Mutating an antibody Fv against ribosome-binding factor A

The target is ribosome-binding factor A from Calditerrivibrio nitroreducens: MKKETFRDRRVGELLKEEISRIVQYEVKNPNIHGLIITDVVVTKDLSLARVYIRSFDGTDMEVLRQELDLAKNFIYSKLKKSIKIKKVPSLSFFVDNTLDYASKIEELLKQVKQQD

The starting Fv, numbered sequentially along each chain, is: VH: EVKLHQSGAELVNPGASVKISCKAPGYTSTSSVYEWVKQRPGHGLEWIGEIIASSGETNYNEKFKDKATFTADTSSNTAYMQLSSLTSDDSAVYYCAKGILMYWGQGTTVTVSS VL: DIELTQSPSSMYASLGERVTITCKASQDIDDYLNWFQQKPGKSPKTLIYHADNLDDGVPSRFSGSGSGQDYSLIISSLEFEDMGIYYCLQDDDDPMTFGGGTKLELK

Co-folded model of the target and the binder:
């Protein structure tokens, strides 16, 4: 049984950086654009990485998540070749809806200000 | 190839503080871990700890928790280590590294005068 | 803290010689062992990560082996540029710790 370490956080940050690069420069899917990876949360046993995404160009985030899921095996294979860790976690993609909530709040505030 | 650039050598008085900077290329700095390492002749290499630049979360080697303080500025792609209450035992070369010690800075020599 | 004991602390070897440097951990570190080379006046450079994986650009004469507590760095045929100090590092448990180093000099 391993002691608790900072390794899951280290691996999460490495994955975030490298998956972002692979998606930006190596995934040739025109339906994947305007995407940012906001967080990667890795389990303590390093078996799973939860990859959270957002859109900055108005693309439907569930569409982006579905397209990434279809490309998952390609992304994983590229990740295994480039990242220098012993155990590369399996990937799961999720929509990060935190910024959407903040944007809704801002929109409602604009509507209140426009009322005379 | 990732190249980290550290601030220059420091000659300081006992009891003073020093702050070492570590600048990464723009494409690699916004979401990654910076490690800090101390090297003295006769004491080899010692891991000081790390900071996640994006969150500010830190993890210190217990030996250095009262000596070193890590910060980072994501807008400038720069991590910092401050060493406080300097003594002759703190005279060393200090390295920053990224990628879980895969990419290293050139080192910063700190000399504490007596 | 996990202690890493490197052997030998220093050695002389001839060009073309097979060189073996060992690193013994105080507990099982599950192949979380890395090897670094440091040449005079330079920062450390990664050679081997996770026991036996050669880093990019490292000559194939370098290899790593071992498991559990016992690990080795092997240079199959020593070359002039291989002189320097070699360190092992474990990243299985915090704090990360280094071995004491092995100084390799040409005979």
């Amino acid at each position: 049984m391993k002691k608790e370490t900072f390794r899951d956080r280290r691996v999460g940050e490495l994955l975030k950086e490298e998956i972002s690069r692979i998606v930006q420069y190596e995934v040739k899917n025109p339906n994947i654009h305007g995407l940012i990876i906001t967080d990667v949360v890795v389990t303590k046993d390093l078996s799973l990485a939860r990859v959270y995404i957002r859109s900055f160009d108005g693309t439907d985030m569930e569409v982006l998540r579905q397209e990434l899921d279809l490309a998952k095996n390609f992304i994983y294979s590229k990740l295994k070749k480039s990242i220098k860790i012993k155990k590369v976690p399996s990937l799961s993609f999720f929509v990060d809806n935190t910024l959407d909530y903040a944007s809704k709040i801002e929109e409602l505030l604009k509507q209140v200000k426009q009322q005379d | 190839e990732v190249k980290l650039h550290q601030s220059g050598a420091e000659l300081v008085n006992p009891g003073a503080s020093v702050k070492i900077s570590c600048k990464a290329p723009g494409y690699t700095s916004t979401s990654s871990v910076y490690e800090w390492v101390k090297q003295r002749p006769g004491h080899g290499l010692e891991w000081i700890g790390e900071i996640i630049a994006s969150s500010g979360e830190t993890n210190y080697n217990e030996k250095f928790k009262d000596k070193a303080t890590f910060t980072a500025d994501t807008s400038s792609n720069t991590a910092y280590m401050q060493l406080s209450s300097l003594t002759s035992d703190d005279s060393a070369v200090y390295y920053c590294a990224k990628g879980i010690l895969m990419y290293w800075g050139q080192g910063t020599t700190v000399t504490v005068s007596s | 803290d996990i202690e890493l004991t490197q052997s030998p602390s220093s050695m002389y070897a001839s060009l073309g010689e097979r060189v073996t440097i060992t690193c013994k951990a105080s507990q099982d570190i599950d192949d979380y062992l890395n090897w670094f080379q440091q040449k005079p006046g330079k920062s450390p450079k990664t050679l081997i990560y996770h026991a036996d994986n050669l880093d990019d650009g490292v000559p194939s004469r370098f290899s790593g082996s071992g498991s559990g507590q016992d690990y080795s760095l092997i240079i199959s045929s020593l070359e002039f540029e291989d002189m320097g100090i070699y360190y092992c590092l474990q990243d299985d448990d915090d704090p990360m710790t280094f071995g004491g180093g092995t100084k390799l000099e040409l005979k």

Every structure and every verdict on binding here comes from computation, not measurement.

The first mutant changes VL aspartate 93 to glutamate in CDR-L3, where the aspartate only grazes the target's Arg7. The mutation seems not to matter for predicted binding, so the starting design remains the incumbent, the best so far and the parent of the next mutant. The longer side chain keeps its charge and merely brushes target Lys2 and Arg7.

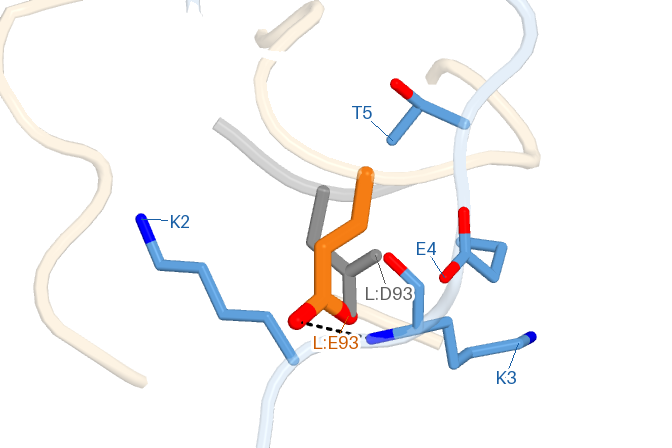
VL aspartate 93 (gray) to glutamate (orange), with target Lys2, Lys3, Glu4 and Thr5 in blue. Dashes in these pictures mark polar contacts in a single prediction; the text goes by what most predictions agree on, which may be fewer bonds.

Next come VL tyrosine 32 to proline in CDR-L1 and VL tyrosine 49 to phenylalanine in the framework. These tyrosines rest against target Arg7 and Lys84, respectively. In the prediction, this mutant performs worse than the incumbent. Both contacts disappear, and the proline hardly reaches target Lys86. Proline lacks an aromatic face and phenylalanine lacks the hydroxyl, so either change could be responsible.

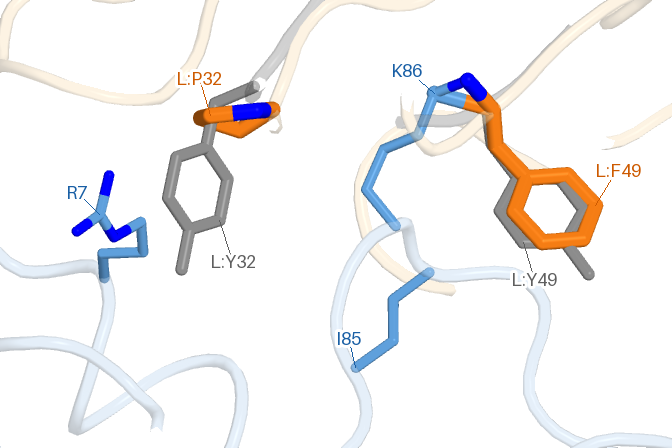
VL tyrosine 32 to proline and tyrosine 49 to phenylalanine near target Arg7, Ile85 and Lys86, with the old binder overlaid on the new pose.

VH threonine 58 to arginine alters a CDR-H2 residue that skims target Phe6. We'd expect binding on par with the incumbent's, and the mutation is not kept. The arginine finds no lasting partner on the target, which may be why its added length and charge make little difference.

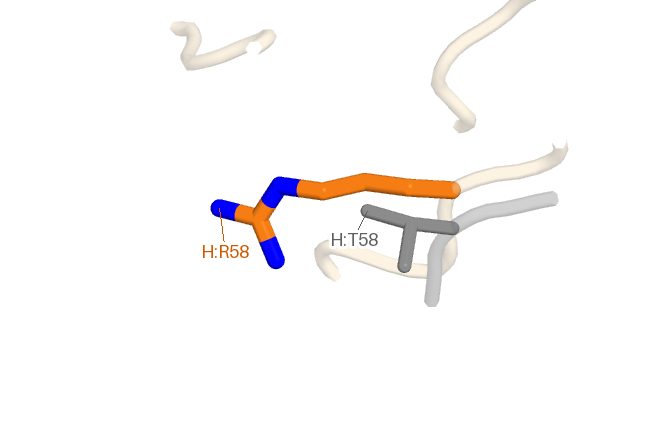
VH threonine 58 to arginine, with no target residue near enough to draw.

VH threonine 28 to histidine, in CDR-H1, is paired with VL aspartate 92 to tyrosine, in CDR-L3. The threonine has no stable target contact, while the aspartate holds target Arg7 by a salt bridge and a backbone hydrogen bond. The mutant is predicted to bind about as strongly, and the incumbent stays. The histidine is equally unengaged, and the tyrosine keeps only the backbone bond, suggesting that this salt bridge is dispensable.

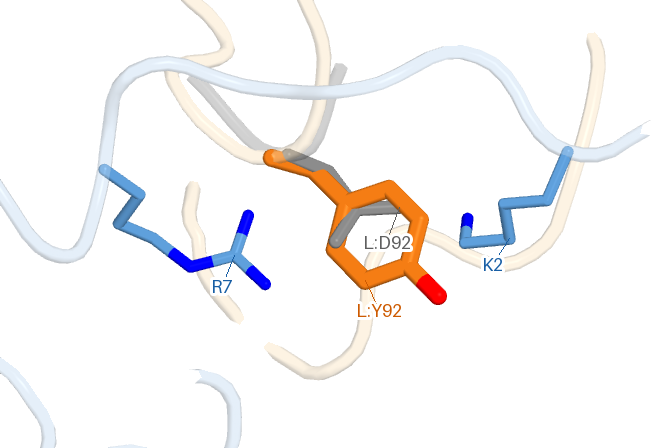
VL aspartate 92 to tyrosine, with target Lys2 and Arg7.

The next mutant combines VH isoleucine 52 to arginine in CDR-H2 with VL aspartate 91 to tyrosine in CDR-L3. The isoleucine lies against target Phe6, Arg9 and Glu13, and the aspartate just reaches target Arg7. The pair seems to hurt predicted binding. The arginine forms a salt bridge with Glu13 but crowds the like-charged Arg9, and VH Glu50 and Glu57 lose contact with Phe6. Repulsion is a plausible cause, though the tyrosine, which grazes target Arg7 and Arg10, may contribute.

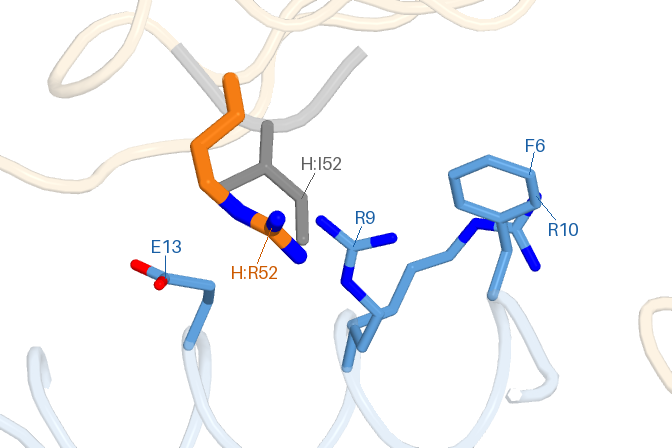
VH isoleucine 52 to arginine, with target Phe6, Arg9, Arg10 and Glu13.

VL aspartate 31 to tyrosine in CDR-L1 accompanies VL aspartate 55 to asparagine in CDR-L2. Asp31 brushes target Lys86, while Asp55 lies against target Lys84 in a salt bridge. The modelled mutant performs on par with the incumbent and is set aside. The tyrosine remains marginal, and the asparagine hydrogen-bonds to Lys84. A neutral polar partner may suffice because VL Asp56 still offers a negative charge.

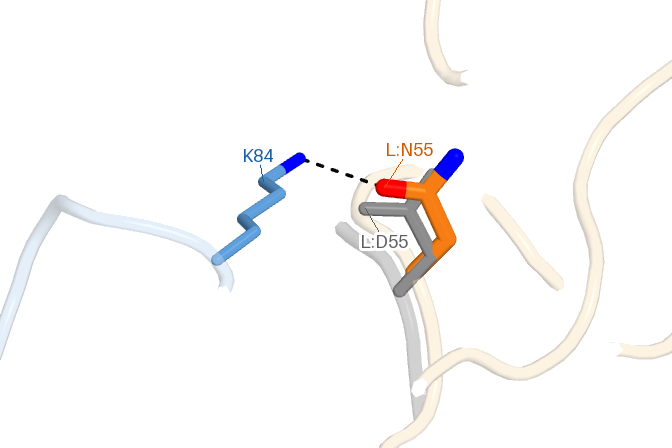
VL aspartate 55 to asparagine, with target Lys84.

VH serine 32 to aspartate in CDR-H1 comes with VH isoleucine 100 to phenylalanine in CDR-H3. The serine lightly touches target Glu13 and Glu17, and the isoleucine sits against target Arg10 and Leu14. We'd expect weaker binding than the incumbent's. The aspartate puts negative charge beside both glutamates, while the ring keeps Arg10 but trades Leu14 for target Val11 and Ile85. Repulsion, altered packing or both could explain the loss.

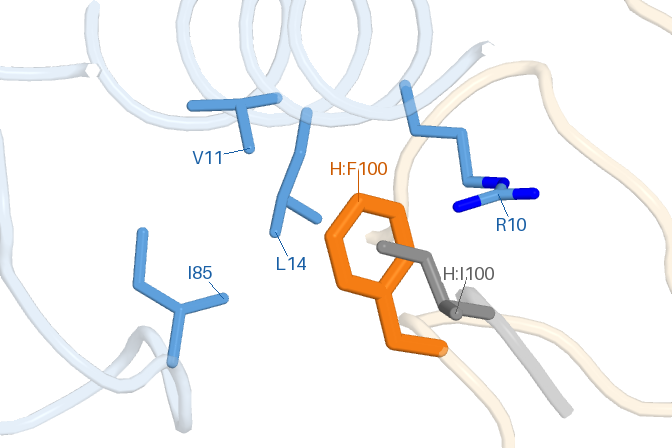
VH isoleucine 100 to phenylalanine, with target Arg10, Val11, Leu14 and Ile85.

VH isoleucine 52 to serine, made alone, revisits the side chain spanning target Phe6, Arg9 and Glu13. This mutant is predicted to bind less strongly. The serine touches and hydrogen-bonds to Glu13 but no longer reaches the other two, while VH Ser32 gains contact with target Glu17. A hydrogen bond apparently does not repay the loss of a larger nonpolar surface here.

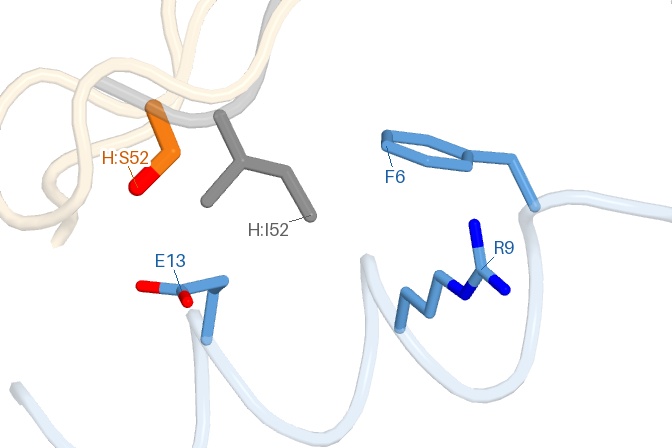
VH isoleucine 52 to serine, with target Phe6, Arg9 and Glu13.

Now consider VL aspartate 56 to glutamine in CDR-L2, together with VL aspartate 91 to asparagine. Asp56 forms a salt bridge with target Lys84, and Asp91 skims target Arg7. The mutations seem to weaken computed binding. The glutamine lets go of the target and VL Asp55 loses its packing against Lys84, whereas the asparagine still skims Arg7. The lost bridge is the more visible explanation, but both mutants that replace Asp91 fare worse, so its charge may matter too.

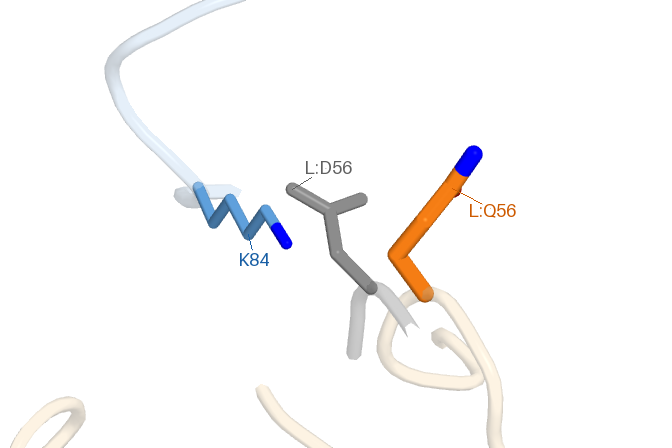
VL aspartate 56 to glutamine, with target Lys84.

VL aspartate 31 to glutamine removes a charge at the fringe of target Lys86. The mutant is predicted to perform much like the incumbent, which stays. The glutamine makes no consistent contact, and VL Asp55 again loses its packing against target Lys84. Neither that packing nor the acid at position 31 appears essential.

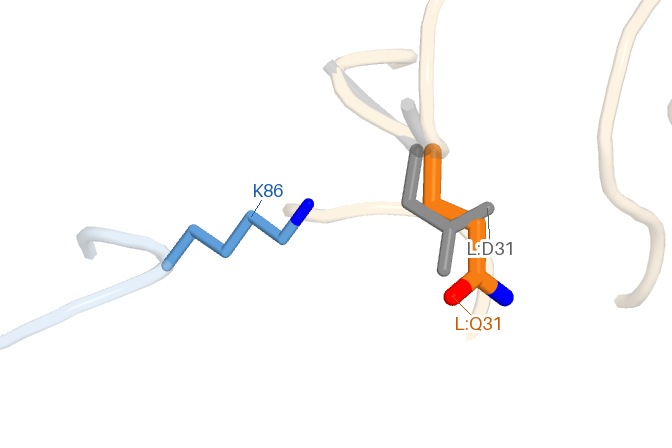
VL aspartate 31 to glutamine, with target Lys86.

VH alanine 53 to lysine in CDR-H2 is joined by VH methionine 102 to isoleucine in CDR-H3. The alanine has no regular contact, and the methionine leans on target Lys84. We'd expect stronger binding, and this mutant becomes the incumbent. The lysine only grazes target Glu13, and the isoleucine retains Lys84. Elsewhere, VH Ser29 meets target Glu17, the VH Ser32 backbone hydrogen-bonds to Glu13, and VH Val33 meets target Arg10. The gain may come from a better-seated CDR-H1, though neither mutation can be credited alone.

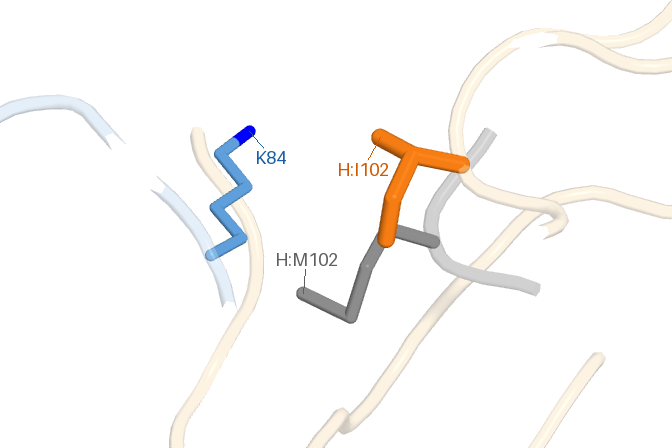
VH methionine 102 to isoleucine, with target Lys84.

On that background come VH serine 31 to threonine in CDR-H1 and VL aspartate 30 to glutamate in CDR-L1. The serine touches target Lys16 and hydrogen-bonds to the backbone of target Glu17. The aspartate holds target Lys86 by a salt bridge and a backbone hydrogen bond. The mutant is predicted to bind less strongly. The threonine shifts to target Leu14, the glutamate keeps only the backbone bond, and VH Ser32 loses its bond to target Glu13, although VL Asp93 gains target Thr5. Each side chain grows by just one carbon, suggesting that fit is tight at one site or both.

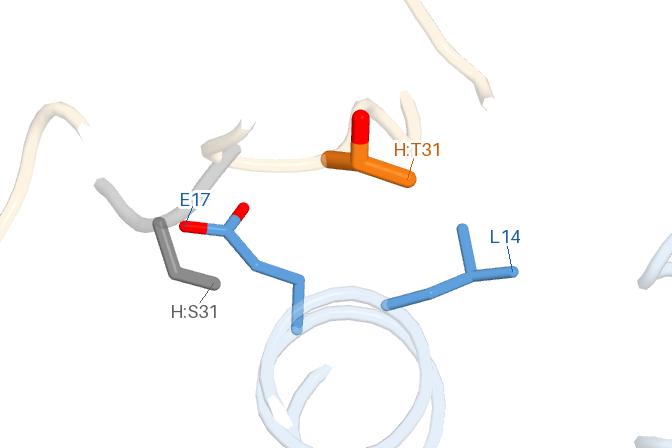
VH serine 31 to threonine near target Leu14 and Glu17, with the old binder overlaid on the new pose.

VL methionine 96 to aspartate replaces a CDR-L3 side chain that lies along target Arg10. The mutation seems to hurt predicted binding. The aspartate gains a salt bridge with Arg10, but CDR-H1 loses contacts with target Glu13, Lys16 and Glu17 as VH Ser31 picks up target Leu14. With VH Glu50 and VL Asp94 already nearby, Arg10 probably benefits more from nonpolar cover than from another acid.

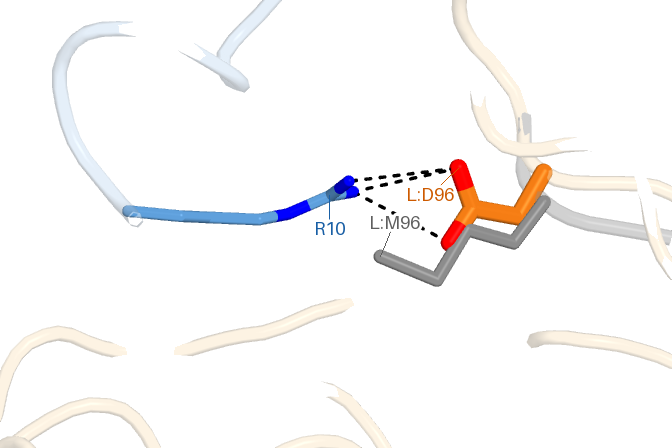
VL methionine 96 to aspartate, with target Arg10.

VH serine 31 to alanine removes the hydroxyl from the residue that touches target Lys16 and bonds to the backbone of target Glu17. The modelled mutant performs better than the incumbent and replaces it. The alanine nestles against target Glu13, Lys16 and Glu17, while VH Ser29 gives up Glu17. A compact methyl group seems to fit this helix surface better than a hydroxyl, consistent with the poorer showing of the mutant carrying threonine.

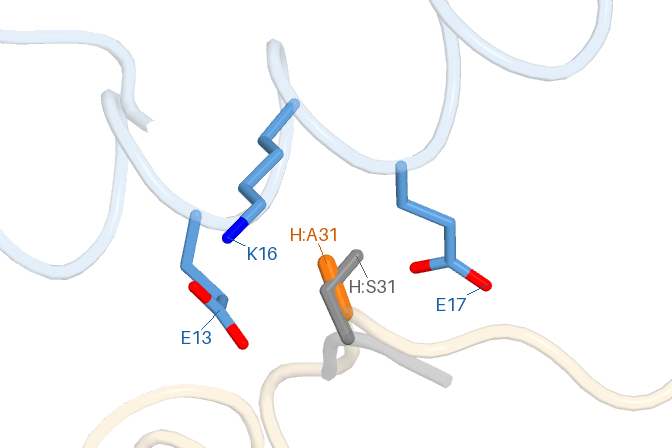
VH serine 31 to alanine, with target Glu13, Lys16 and Glu17.

VH glutamate 57 to arginine reverses the charge of a CDR-H2 residue that rests on target Phe6 and forms a salt bridge with target Arg9. We'd expect binding to be weaker than the incumbent's. The arginine loses Phe6 and lies against Arg9, so an attraction has most likely become a repulsion.

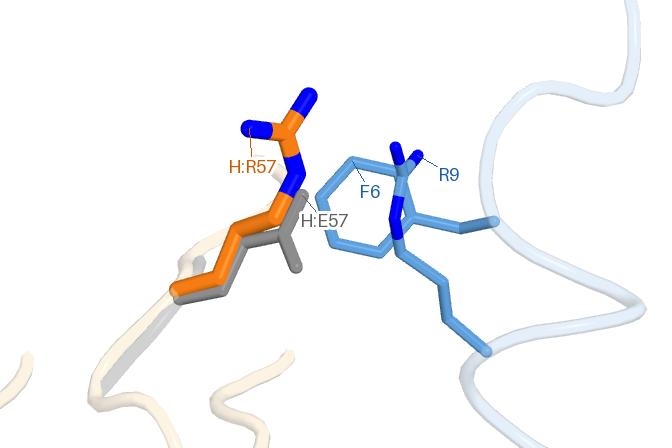
VH glutamate 57 to arginine, with target Phe6 and Arg9.

VH asparagine 59 to aspartate in CDR-H2 is combined with VL tyrosine 32 to leucine. The asparagine contacts target Phe6, and the tyrosine now spans target Arg7 and Lys86. This mutant is predicted to bind far less strongly. The aspartate keeps Phe6, but the leucine holds only Lys86, and VL Asp94 loses target Thr5 and its hydrogen bond to the Phe6 backbone. New contacts from VH Ile52 and VL His50 do not compensate. Both replacements of Tyr32 lose Arg7, which hints that the ring matters, although neither is tested alone.

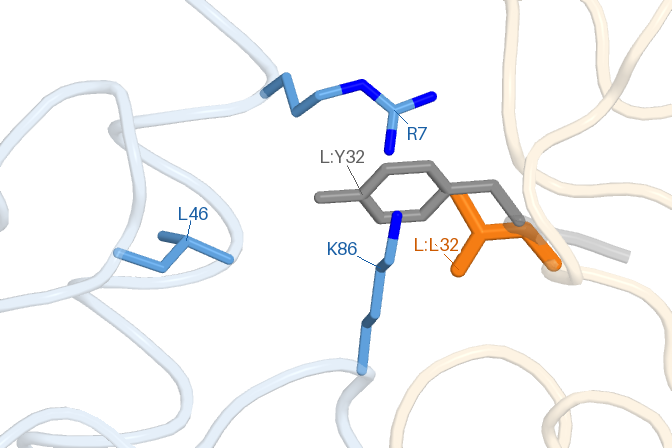
VL tyrosine 32 to leucine, with target Arg7, Leu46 and Lys86.

VL aspartate 56 to glutamate is paired with VL aspartate 93 to tyrosine. Asp56 bridges to target Lys84, and Asp93 now rests against target Lys3. The pair seems to reduce predicted binding. The glutamate scarcely touches Lys84 and the tyrosine moves to target Lys2, while contacts gained by VH Ser29, VH Ile52 and VL His50 fail to make up the difference. If position 56 is responsible, its salt bridge depends on length as well as charge.

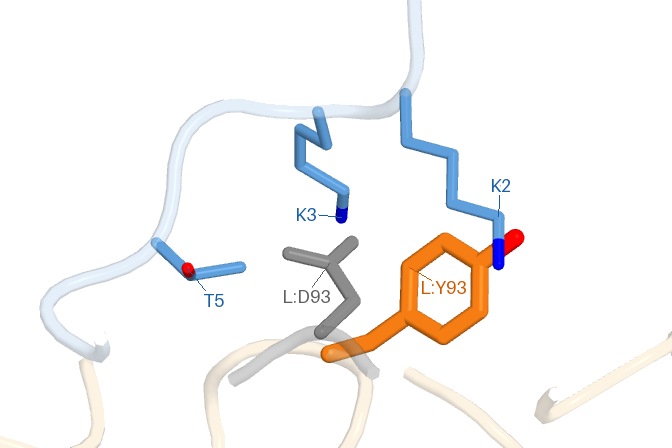
VL aspartate 93 to tyrosine, with target Lys2, Lys3 and Thr5.

VH glutamate 50 to aspartate in CDR-H2 comes with VL methionine 96 to phenylalanine. Both old residues lie against target Arg10, and the glutamate also forms a salt bridge with it and touches target Phe6. The mutant is predicted to perform better and becomes the incumbent. The shorter acid keeps only the bridge, while the ring covers Arg10. VH Ile52 trades Phe6 for target Arg9 and VH Ser54 hydrogen-bonds to target Lys16, though VH Val33 and VL Asp94 lose some packing. An aromatic face suits arginine's flat, charged end, but the two mutations' contributions cannot be separated.

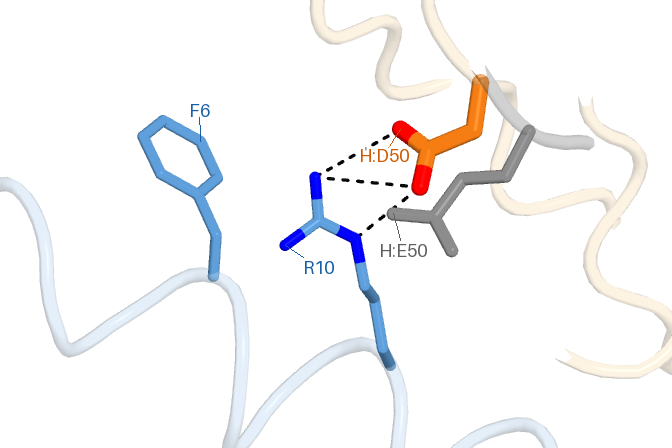
VH glutamate 50 to aspartate, with target Phe6 and Arg10.

This last incumbent is the best design overall and is predicted to bind far better than the start. It carries forward VH Ala31, Asp50, Lys53 and Ile102, along with VL Phe96: VH: EVKLHQSGAELVNPGASVKISCKAPGYTSTASVYEWVKQRPGHGLEWIGDIIKSSGETNYNEKFKDKATFTADTSSNTAYMQLSSLTSDDSAVYYCAKGILIYWGQGTTVTVSS VL: DIELTQSPSSMYASLGERVTITCKASQDIDDYLNWFQQKPGKSPKTLIYHADNLDDGVPSRFSGSGSGQDYSLIISSLEFEDMGIYYCLQDDDDPFTFGGGTKLELK

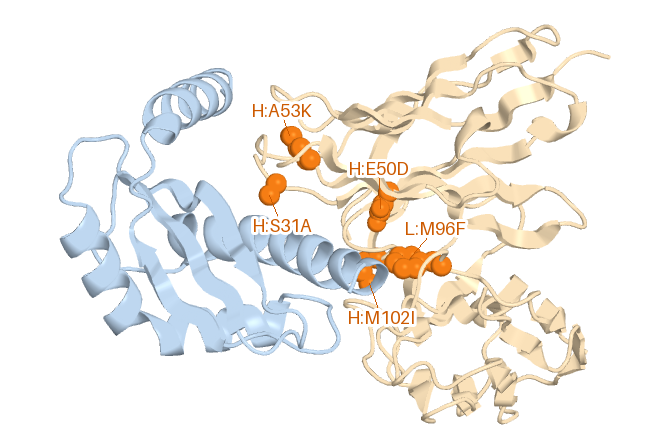
The final complex, with the target in pale blue, the binder in pale orange and the side chains changed from the start as orange spheres.

The predictions favor a binder that meets this target's basic residues with both acids and packing surfaces. Target Arg10 takes salt bridges from VH Asp50 and VL Asp94, with nonpolar cover from VL Phe96 and VH Ile100. Target Arg9 prefers an acid at VH 57, and Arg7 and Lys86 appear to suit the ring of VL Tyr32. Target Lys84 sits among VH Ile102 and VL Tyr49, Asp55 and Asp56, with Asp56 seemingly the harder acid to replace. Around target Glu13, the models favor a small nonpolar side chain at VH 31 and a larger one at VH 52.

They disfavor placing like charges beside target Arg9 and possibly Glu13 and Glu17, or trading packing at VH 52 or VL 96 for a polar bond. Lengthening the aspartates at VL 30 and 56 also looks risky, while changes at fringe positions such as VH 58 and VL 31 bring little predicted benefit.